Designing a minibinder for a DUF2796 domain-containing protein

An aspartate stands out on the β-sheet of this Sphaerotilaceae DUF2796 domain-containing protein, a negative charge beside a patch of small alanines. A helical minibinder of 67 residues is modeled across that surface. All structures here are computed, so read every effect on binding as a prediction, not a measurement.

Target sequence: MTGAAHAHGDKHEHGVVHLDVAIEGDTLAIQLESPLDSVLGFERQPRTPAERQSVDRMLATLRGGAVLFTPDARGQCRFEDAQLESGLIPTSSTDSVPPKSEHLDVDVAYRFRCTAPAALTTLSHQLFALFPRIQRIDAQVATPKGQSRQVLQRPAAALSLGG

Starting binder: EEEEEEEEEEEERLRRLLYRLRGSVVAGRIVRMILERAEDRDPEERYRIYRYLRRFLEFFLEEAERR

The two are predicted to dock like this:
């Protein structure tokens, strides 16, 4: 009975990441939600120096928003910030709060500032190129013009921002 | 107990943020997109999703308040 209670939600699907993109004013915001398996290959705390190094590389890669995402150049966007959360990032001493979830994830919020956001029609990405385990990206886009859902299969490198 | 208090605080922050963004059509779309994913998740997962949503919406708060 234990261990399988949350399978019906199916939001923790290995090989799949979720991408939410929003544009309003001069802000392009991108948020990524991923199981650790899709970007790392294991869903537990690292146990060896090699595994710890893999975690560090994964986190460093995810923090590089300007490498991971290339908004349409005509939008004249500049990457400003990435805010990353994961159960693999300790926030306190060795007596940290017990894990809240059996499914370890990573969430990253990216902000770009754009001087010509009305010209944004596509967003290119390097997720498939940099994370071999990702097979599909489930994307949602919200702009003043509307919203859409898109599914990108490997190796599709761009999503539409509308228009 | 501490987790419940943090979840309630996060919901209150989110509610205040939504009020401040009530004139934004895009904020409304963001809320719908993300909360639909949260409906079937257990409370611990929903708290993470609420934090995710709050951070997303906060990116747009500066713009909304300049008006």
């Amino acid at each position: 009975m234990t261990g399988a209670a949350h399978a019906h939600g199916d939001k923790h699907e290995h090989g799949v990441v979720h991408l939410d993109v929003a544009i309003e004013g001069d802000t392009l915001a991108i948020q990524l939600e991923s199981p650790l398996d899709s970007v790392l290959g294991f869903e537990r705390q690292p146990r060896t120096p090699a595994e710890r190094q893999s975690v560090d590389r994964m986190l460093a890669t995810l923090r590089g928003g300007a490498v991971l995402f290339t908004p349409d150049a005509r939008g004249q966007c500049r990457f400003e910030d990435a805010q990353l959360e994961s159960g693999l990032i300790p926030t306190s001493s060795t007596d940290s709060v017990p894990p809240k979830s059996e499914h370890l994830d990573v969430d990253v919020a990216y902000r770009f500032r754009c001087t010509a956001p009305a010209a944004l029609t596509t967003l290119s990405h390097q997720l498939f190129a940099l994370f071999p385990r990702i097979q599909r990206i489930d994307a949602q886009v919200a702009t003043p013009k509307g919203q859409s859902r898109q599914v990108l299969q490997r190796p599709a490198a761009a999503l539409s921002l509308g228009g | 107990e501490e987790e419940e208090e943090e979840e309630e605080e996060e919901e209150e922050r989110l509610r205040r943020l939504l009020y401040r963004l009530r004139g934004s059509v895009v904020a409304g779309r963001i809320v719908r997109m993300i909360l639909e994913r949260a409906e079937d998740r257990d409370p611990e997962e929903r708290y993470r999703i609420y934090r995710y949503l709050r951070r997303f919406l906060e990116f747009f708060l500066e713009e909304a308040e300049r008006r």

That aspartate is target Asp20, and the binder's second and third helices cover it and its neighbors. Each variant is made from, and compared with, the incumbent, the best design so far. Mutations are always in the binder, and the partners they touch are always in the target.

1. What does M33R+Y52L+F56M do? Met33 rests on target Gln140 and Ala142, Tyr52 hydrogen-bonds to Asp20, and Phe56 covers Asp20, Ala22, Ala29 and Gln31. Prediction: A loss, so the starting design stays. Binder Arg33 approaches the like charge of target Arg149, while Leu52 and Met56 both give up Asp20. Repulsion and thinner packing may each contribute.

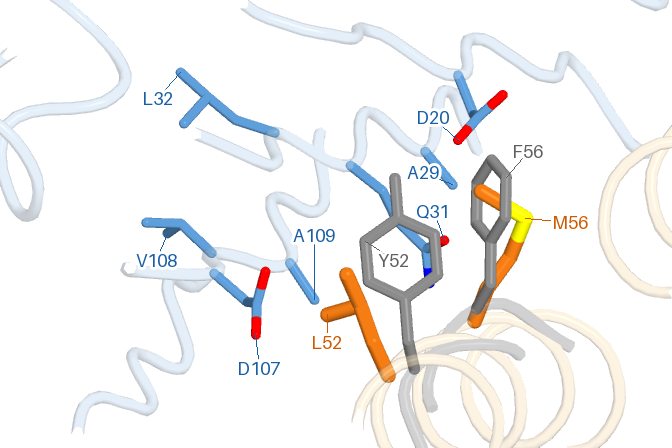
F56M and Y52L, with old side chains gray, new ones orange, and target residues including Asp20, Gln31 and Asp107 blue. These views use one predicted model apiece and draw its polar contacts as dashes; the text follows the consensus of the predictions, so the two can differ.

2. How does M33W+F59W+E63G fare? Met33 meets target Gln140 and Ala142; on helix 3, Phe59 covers Ala29 and Ala109 through Arg111, and Glu63 sits near acidic Asp26. Prediction: The calculation disfavors it. Both tryptophans find additional partners, but binder Arg29 loses its hydrogen bonds to the target backbone. Glycine may also weaken the helix.

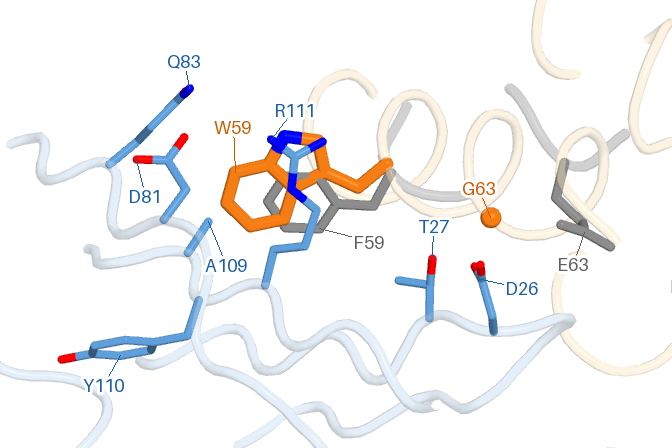
F59W and E63G beside target Asp26, Gln83, Tyr110 and Arg111.

3. What about M33L alone, replacing the helix 2 methionine that lies against target Gln140 and Ala142? Prediction: The effect is negative. Leu33 keeps Gln140 but misses Ala142, suggesting that the shorter, branched side chain spans this strand less well.

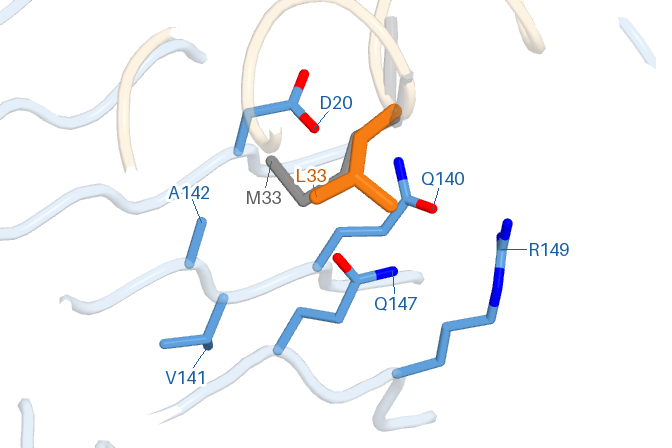
M33L near target Gln140, Val141 and Ala142.

4. What follows from V25R+D42Y+I49K? Val25 grazes target Glu24, while Asp42 in a loop and Ile49 in helix 3 have no lasting partners. Prediction: Little changes, and the incumbent stays. Arg25 reaches target Glu24 and Pro144, and Tyr42 meets His103. Polar contacts lost by binder Arg29, Arg37 and Arg41 may offset these additions.

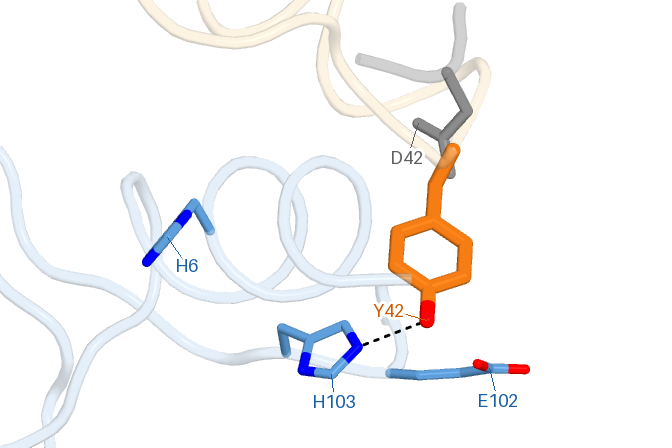
D42Y with target His6, Glu102 and His103.

5. How does F60V compare, given that this helix 3 ring covers target Ala22, Glu24, Thr27 and Ala29? Prediction: The effect is about neutral, and Phe60 is retained. Valine touches only target Glu24, though binder Glu62 gains a salt bridge to Arg111. The ring's broad coverage seems dispensable in this setting.

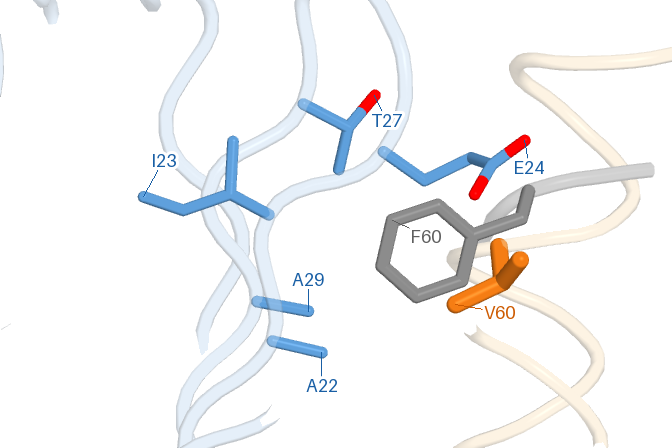
F60V facing target Ala22, Glu24, Thr27 and Ala29.

6. What happens with M33F+R55I+F56I? Met33 touches target Gln140 and Ala142, Arg55 pairs with Glu85, and Phe56 spans the alanine patch. Prediction: This variant is disfavored. Phe33 spreads onto target Val141 and Gln147, but Ile55 trades the salt bridge for contact with Gln83, and Ile56 keeps only Gln31. The helix 3 losses may outweigh the added packing.

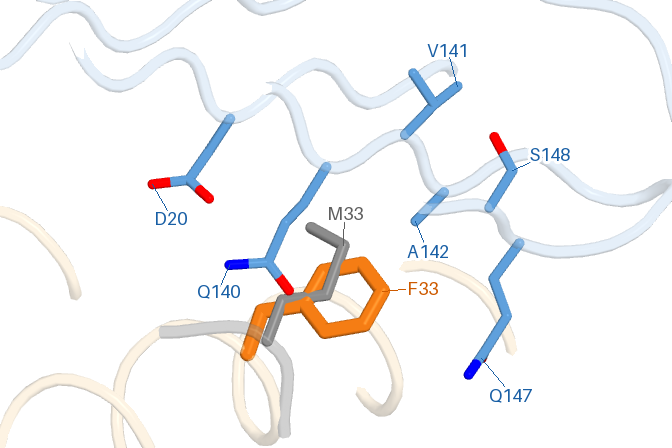
M33F against target Gln140, Val141, Ala142 and Gln147.

7. What is the effect of E3L+V26W+E63K? Glu3 in helix 1 has no regular partner, Val26 nestles between target Glu24 and Ala142 through Pro144, and Glu63 neighbors Asp26. Prediction: A large loss. The binder cannot be placed reliably, so there are no new contacts to interpret. Tryptophan may be too bulky for the valine's niche, but that is conjecture.

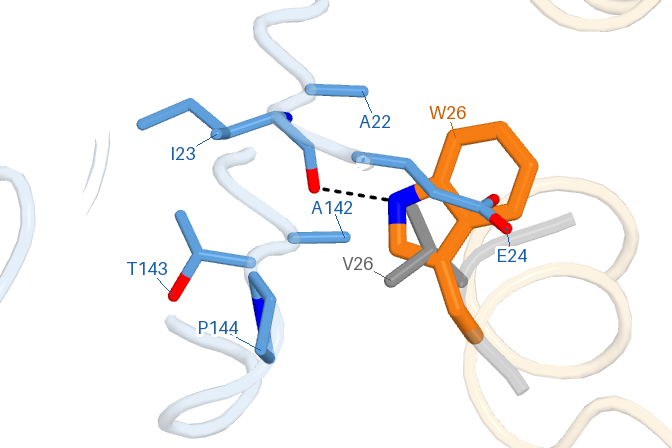
V26W with target Glu24, Ala142, Thr143 and Pro144.

8. What does Y52N do on its own? This helix 3 tyrosine hydrogen-bonds to target Asp20 and leans on Gln31 and Asp107. Prediction: A gain, making this variant the incumbent. Asn52 hydrogen-bonds to target Glu33 and Asp107 instead. A compact amide probably suits these acidic neighbors better than a large ring does.

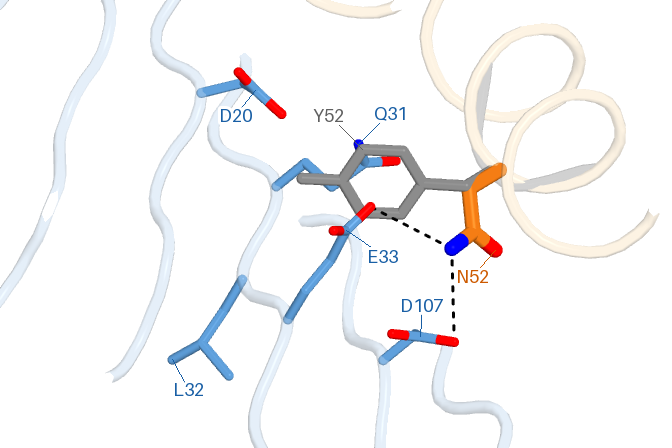
Y52N among target Asp20, Gln31, Glu33 and Asp107.

9. Where does A27H+I34N+R55L lead? Ala27 brushes target Glu24, Ile34 rests on Asp20, and Arg55 now only skims Gln83 and Glu85. Prediction: The calculation strongly disfavors it. His27 contacts target Glu24 and Asn34 hydrogen-bonds to Asp20, yet binder Arg29, Met33 and Arg37 all shed contacts. Helix 2 may sit less well as a result.

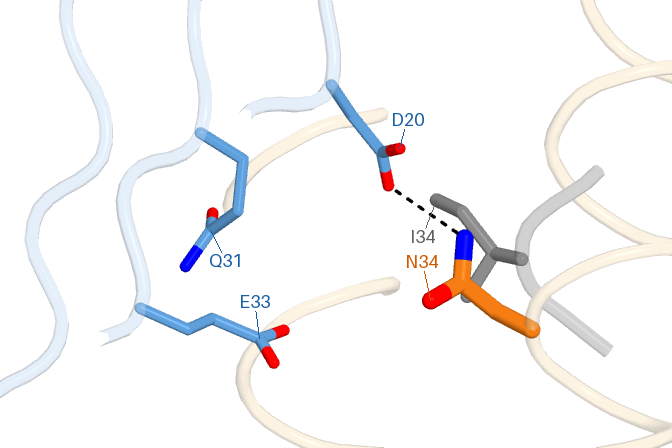
I34N near target Asp20, Gln31 and Glu33.

10. What comes of S24G+R32M+R41H? In the binder's loops, Ser24 hydrogen-bonds to target Glu24 and Arg41 touches Lys11; Arg32 in helix 2 has no consistent partner. Prediction: The effect is strongly negative. His41 keeps target Lys11, while Gly24 loses the serine's bond and the adjacent binder backbone engages Glu24. A looser loop could be costly, but the contacts hardly explain so large a drop.

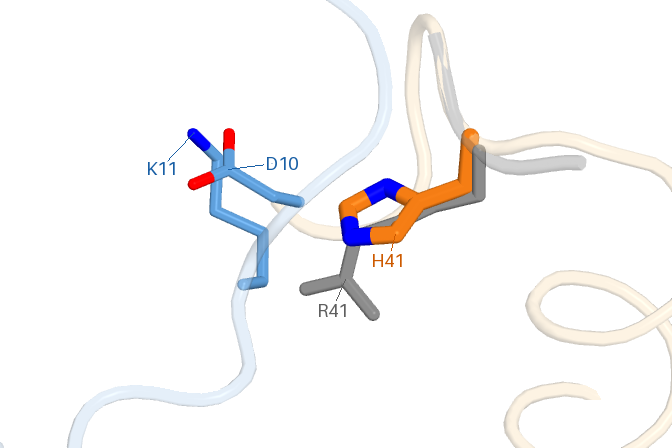
R41H beside target Asp10 and Lys11.

11. How does M33W+F56I+E63A perform? Met33 touches target Asp20, Gln140 and Ala142, Phe56 covers the alanine patch, and Glu63 pairs with Arg113 while close to acidic Asp26. Prediction: It is favored, and all three mutations carry forward. Trp33 adds target Val141 and a hydrogen bond to Gln140, Ile56 retains Ala29 and Gln31, and Ala63 removes the like charge near Asp26. Any of these could help. M33W and F56I each appeared in a disfavored variant, so their context seems to matter.

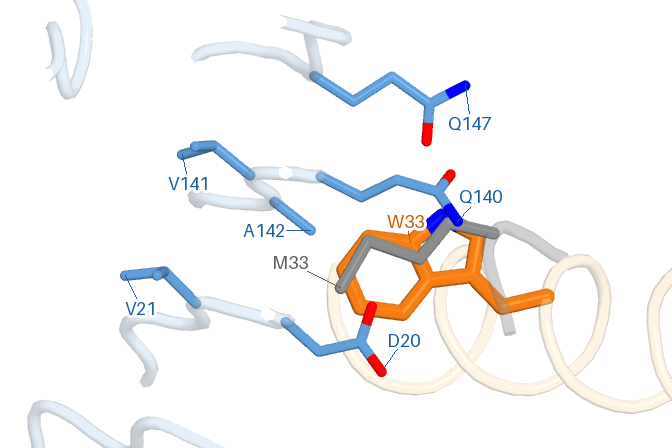
M33W with target Asp20, Gln140, Val141 and Ala142.

12. What does R29L+R48Y+R66Q bring? Arg29 bonds to the backbone of target Thr143, Arg48 pairs with Asp105 and Asp107, and Arg66 pairs with Asp26. Prediction: The loss is large. The binder shifts, Tyr48 meets target Pro99, and Leu29 and Gln66 scarcely reach the surface. The arginines probably help position the helices, though their separate shares are unknown.

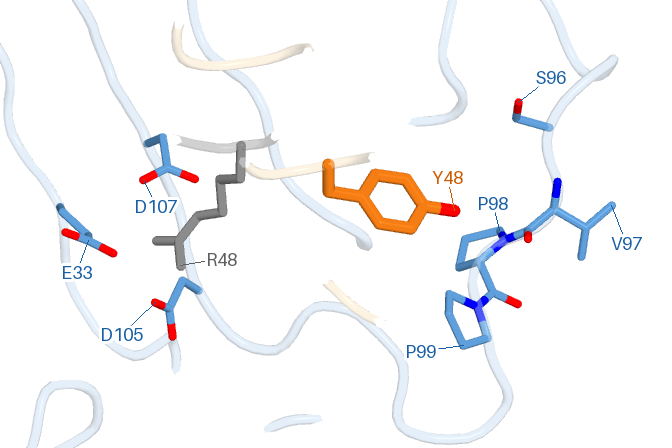
R48Y near target Pro99, Asp105 and Asp107.

13. And R66Y alone? Near the end of helix 3, Arg66 forms a salt bridge with target Asp26 while lying against positive Arg113. Prediction: The calculation disfavors the swap. Tyr66 finds no stable partner, and binder Arg67 takes over target Asp26. That substitute pairing apparently does not make up for the original contacts.

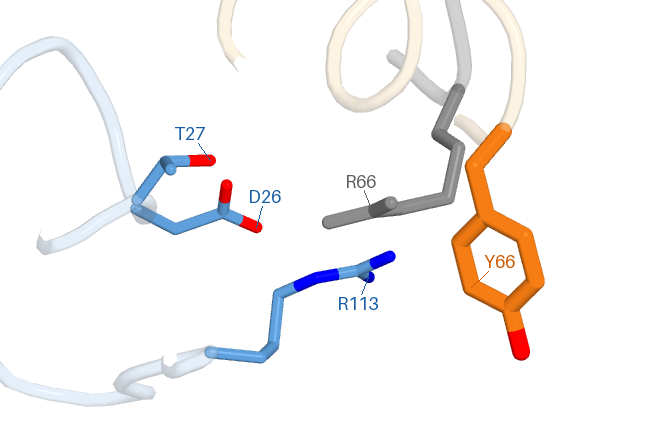
R66Y with target Asp26, Thr27 and Arg113.

14. What does E44P do early in helix 3, where the glutamate just grazes target Lys100? Prediction: There is essentially no change, and the incumbent stands. Pro44 makes no lasting contact. Little is given up, and proline is often tolerated at the start of a helix.

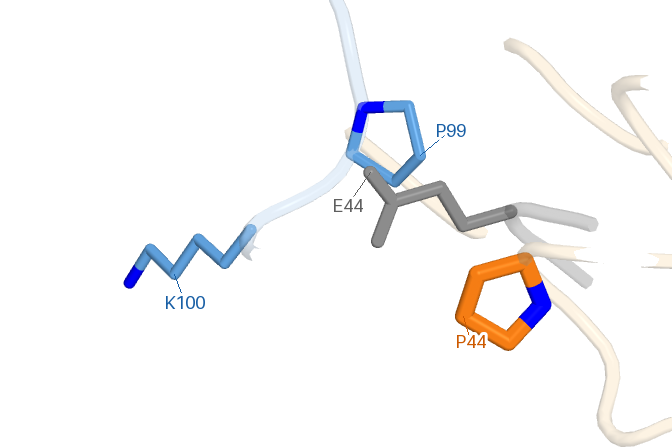
E44P near target Pro99 and Lys100.

15. How about L35A+E39R+E44R? Leu35 in helix 2 and Glu39 in the following loop lack regular partners, and Glu44 skims target Lys100. Prediction: The effect is positive, giving a new incumbent. Arg44 only brushes target Ser101 and the other two remain out of contact, so the contacts offer no explanation. A less negative binder may better complement this acidic site.

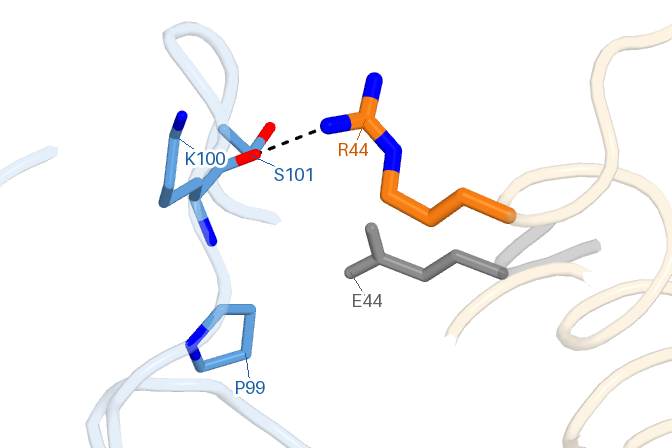
E44R alongside target Pro99, Lys100 and Ser101.

16. What results from S24D+R44V+E62K? Ser24 hydrogen-bonds to target Glu24, Arg44 brushes Ser101, and Glu62 pairs with Arg111. Prediction: It is heavily disfavored. Val44 rests on target Ser101, but binder Asp24 brings negative charge against Glu24, and Lys62 forfeits the salt bridge. Mismatched charges are the likely cause.

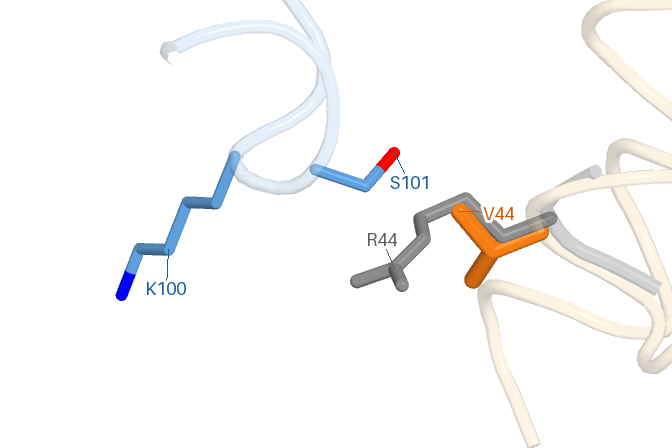
R44V beside target Lys100 and Ser101.

17. How does L53D+F59M+E62Y turn out? Along helix 3, Leu53 lightly touches target Asp20, Phe59 covers Gln83 and Ala109 through Arg111, and Glu62 pairs with Arg111. Prediction: A large loss follows. Asp53 sets a like charge beside target Asp20 and Tyr62 loses the salt bridge, while Met59 preserves most of the ring's contacts. The charge changes look the more suspect.

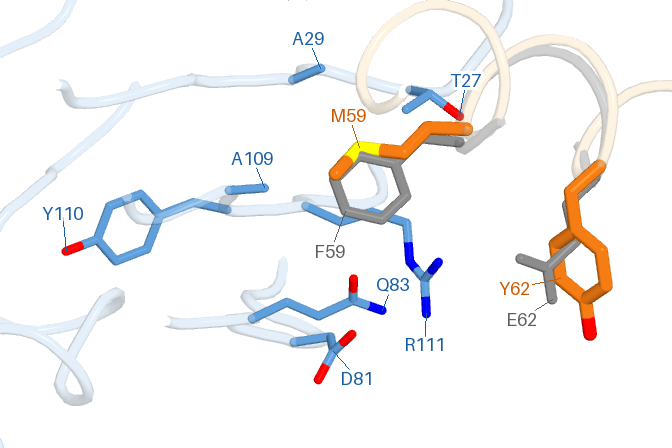
F59M and E62Y with target Ala29, Ala109, Tyr110 and Arg111.

18. What of V31A+D40G+F59M? Val31 in helix 2 and Asp40 in a loop have no persistent partners, while Phe59 lies on target Gln83 and Ala109 through Arg111. Prediction: The calculation favors it, and it becomes the incumbent. Met59 exchanges target Gln83 for Ala29, and Ala31 and Gly40 stay off the interface. Flexible packing or the removal of an acid may help, but neither is isolated. Methionine here is at least tolerated, which points to the other mutations in variant 17.

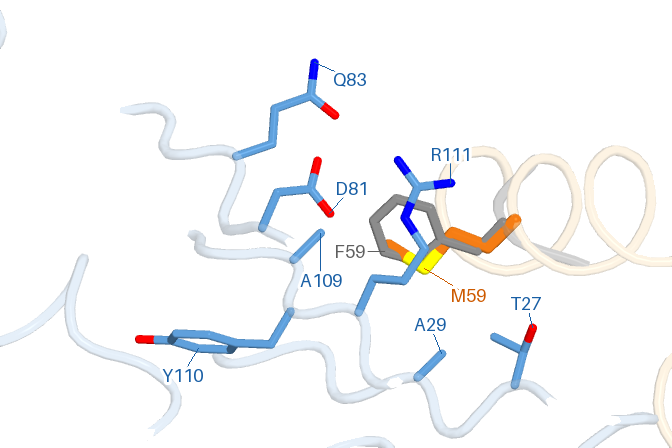
F59M among target Ala29, Gln83, Ala109 and Arg111.

19. What does R37Y+N52P+E62M yield? Arg37 pairs with target Asp20, Asn52 hydrogen-bonds to Glu33 and Asp107, and Glu62 pairs with Arg111. Prediction: The effect is sharply negative. Tyr37 offers target Asp20 a hydrogen bond in place of a salt bridge, Pro52 keeps only Gln31, and Met62 has no partner. Binder Arg48 also loses target Asp107, perhaps because a mid-helix proline distorts helix 3.

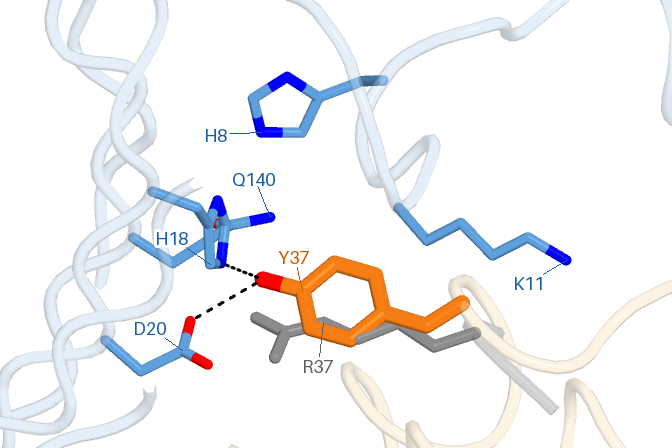
R37Y near target His18, Asp20 and Gln140.

The best design overall is variant 18, which carries V31A+M33W+L35A+E39R+D40G+E44R+Y52N+F56I+F59M+E63A. It shows a large predicted gain over the start, and its interface is modeled with confidence.

Final binder: EEEEEEEEEEEERLRRLLYRLRGSVVAGRIARWIAERARGRDPRERYRIYRNLRRILEMFLEAAERR

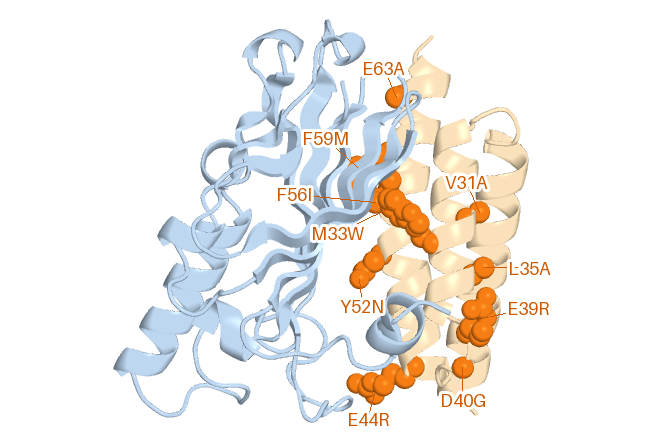
The final complex, with the target pale blue, the binder pale orange, and side chains that differ from the start as orange spheres.

What does this target want from a binder? The predictions favor positive charges and hydrogen-bond donors facing its acids. Binder Arg37 pairs with target Asp20, and Arg66 with Asp26, while binder Arg48, Arg51 and Arg55 serve the target's Glu85, Asp105 and Asp107 cluster. Asparagine at binder position 52 is the only gain traced to a single mutation. Binder Ser24 bonds to target Glu24, and binder Glu62 supplies an acid where the target offers Arg111.

Between these polar contacts, the favored design lays nonpolar side chains on the sheet. Binder Val26 and Trp33 cover the region around target Ala142, with binder Arg29 holding the nearby backbone. Binder Ile56, Met59 and Phe60 surround target Ala29, although position 60 also tolerates valine in the starting design.

The predictions argue against new acids facing target Asp20 or Glu24, removing salt-bridging arginines, great bulk at binder position 26, and proline in the middle of helix 3. Most of these warnings come from combined mutations, so they are less certain than the predicted losses for M33L and R66Y alone.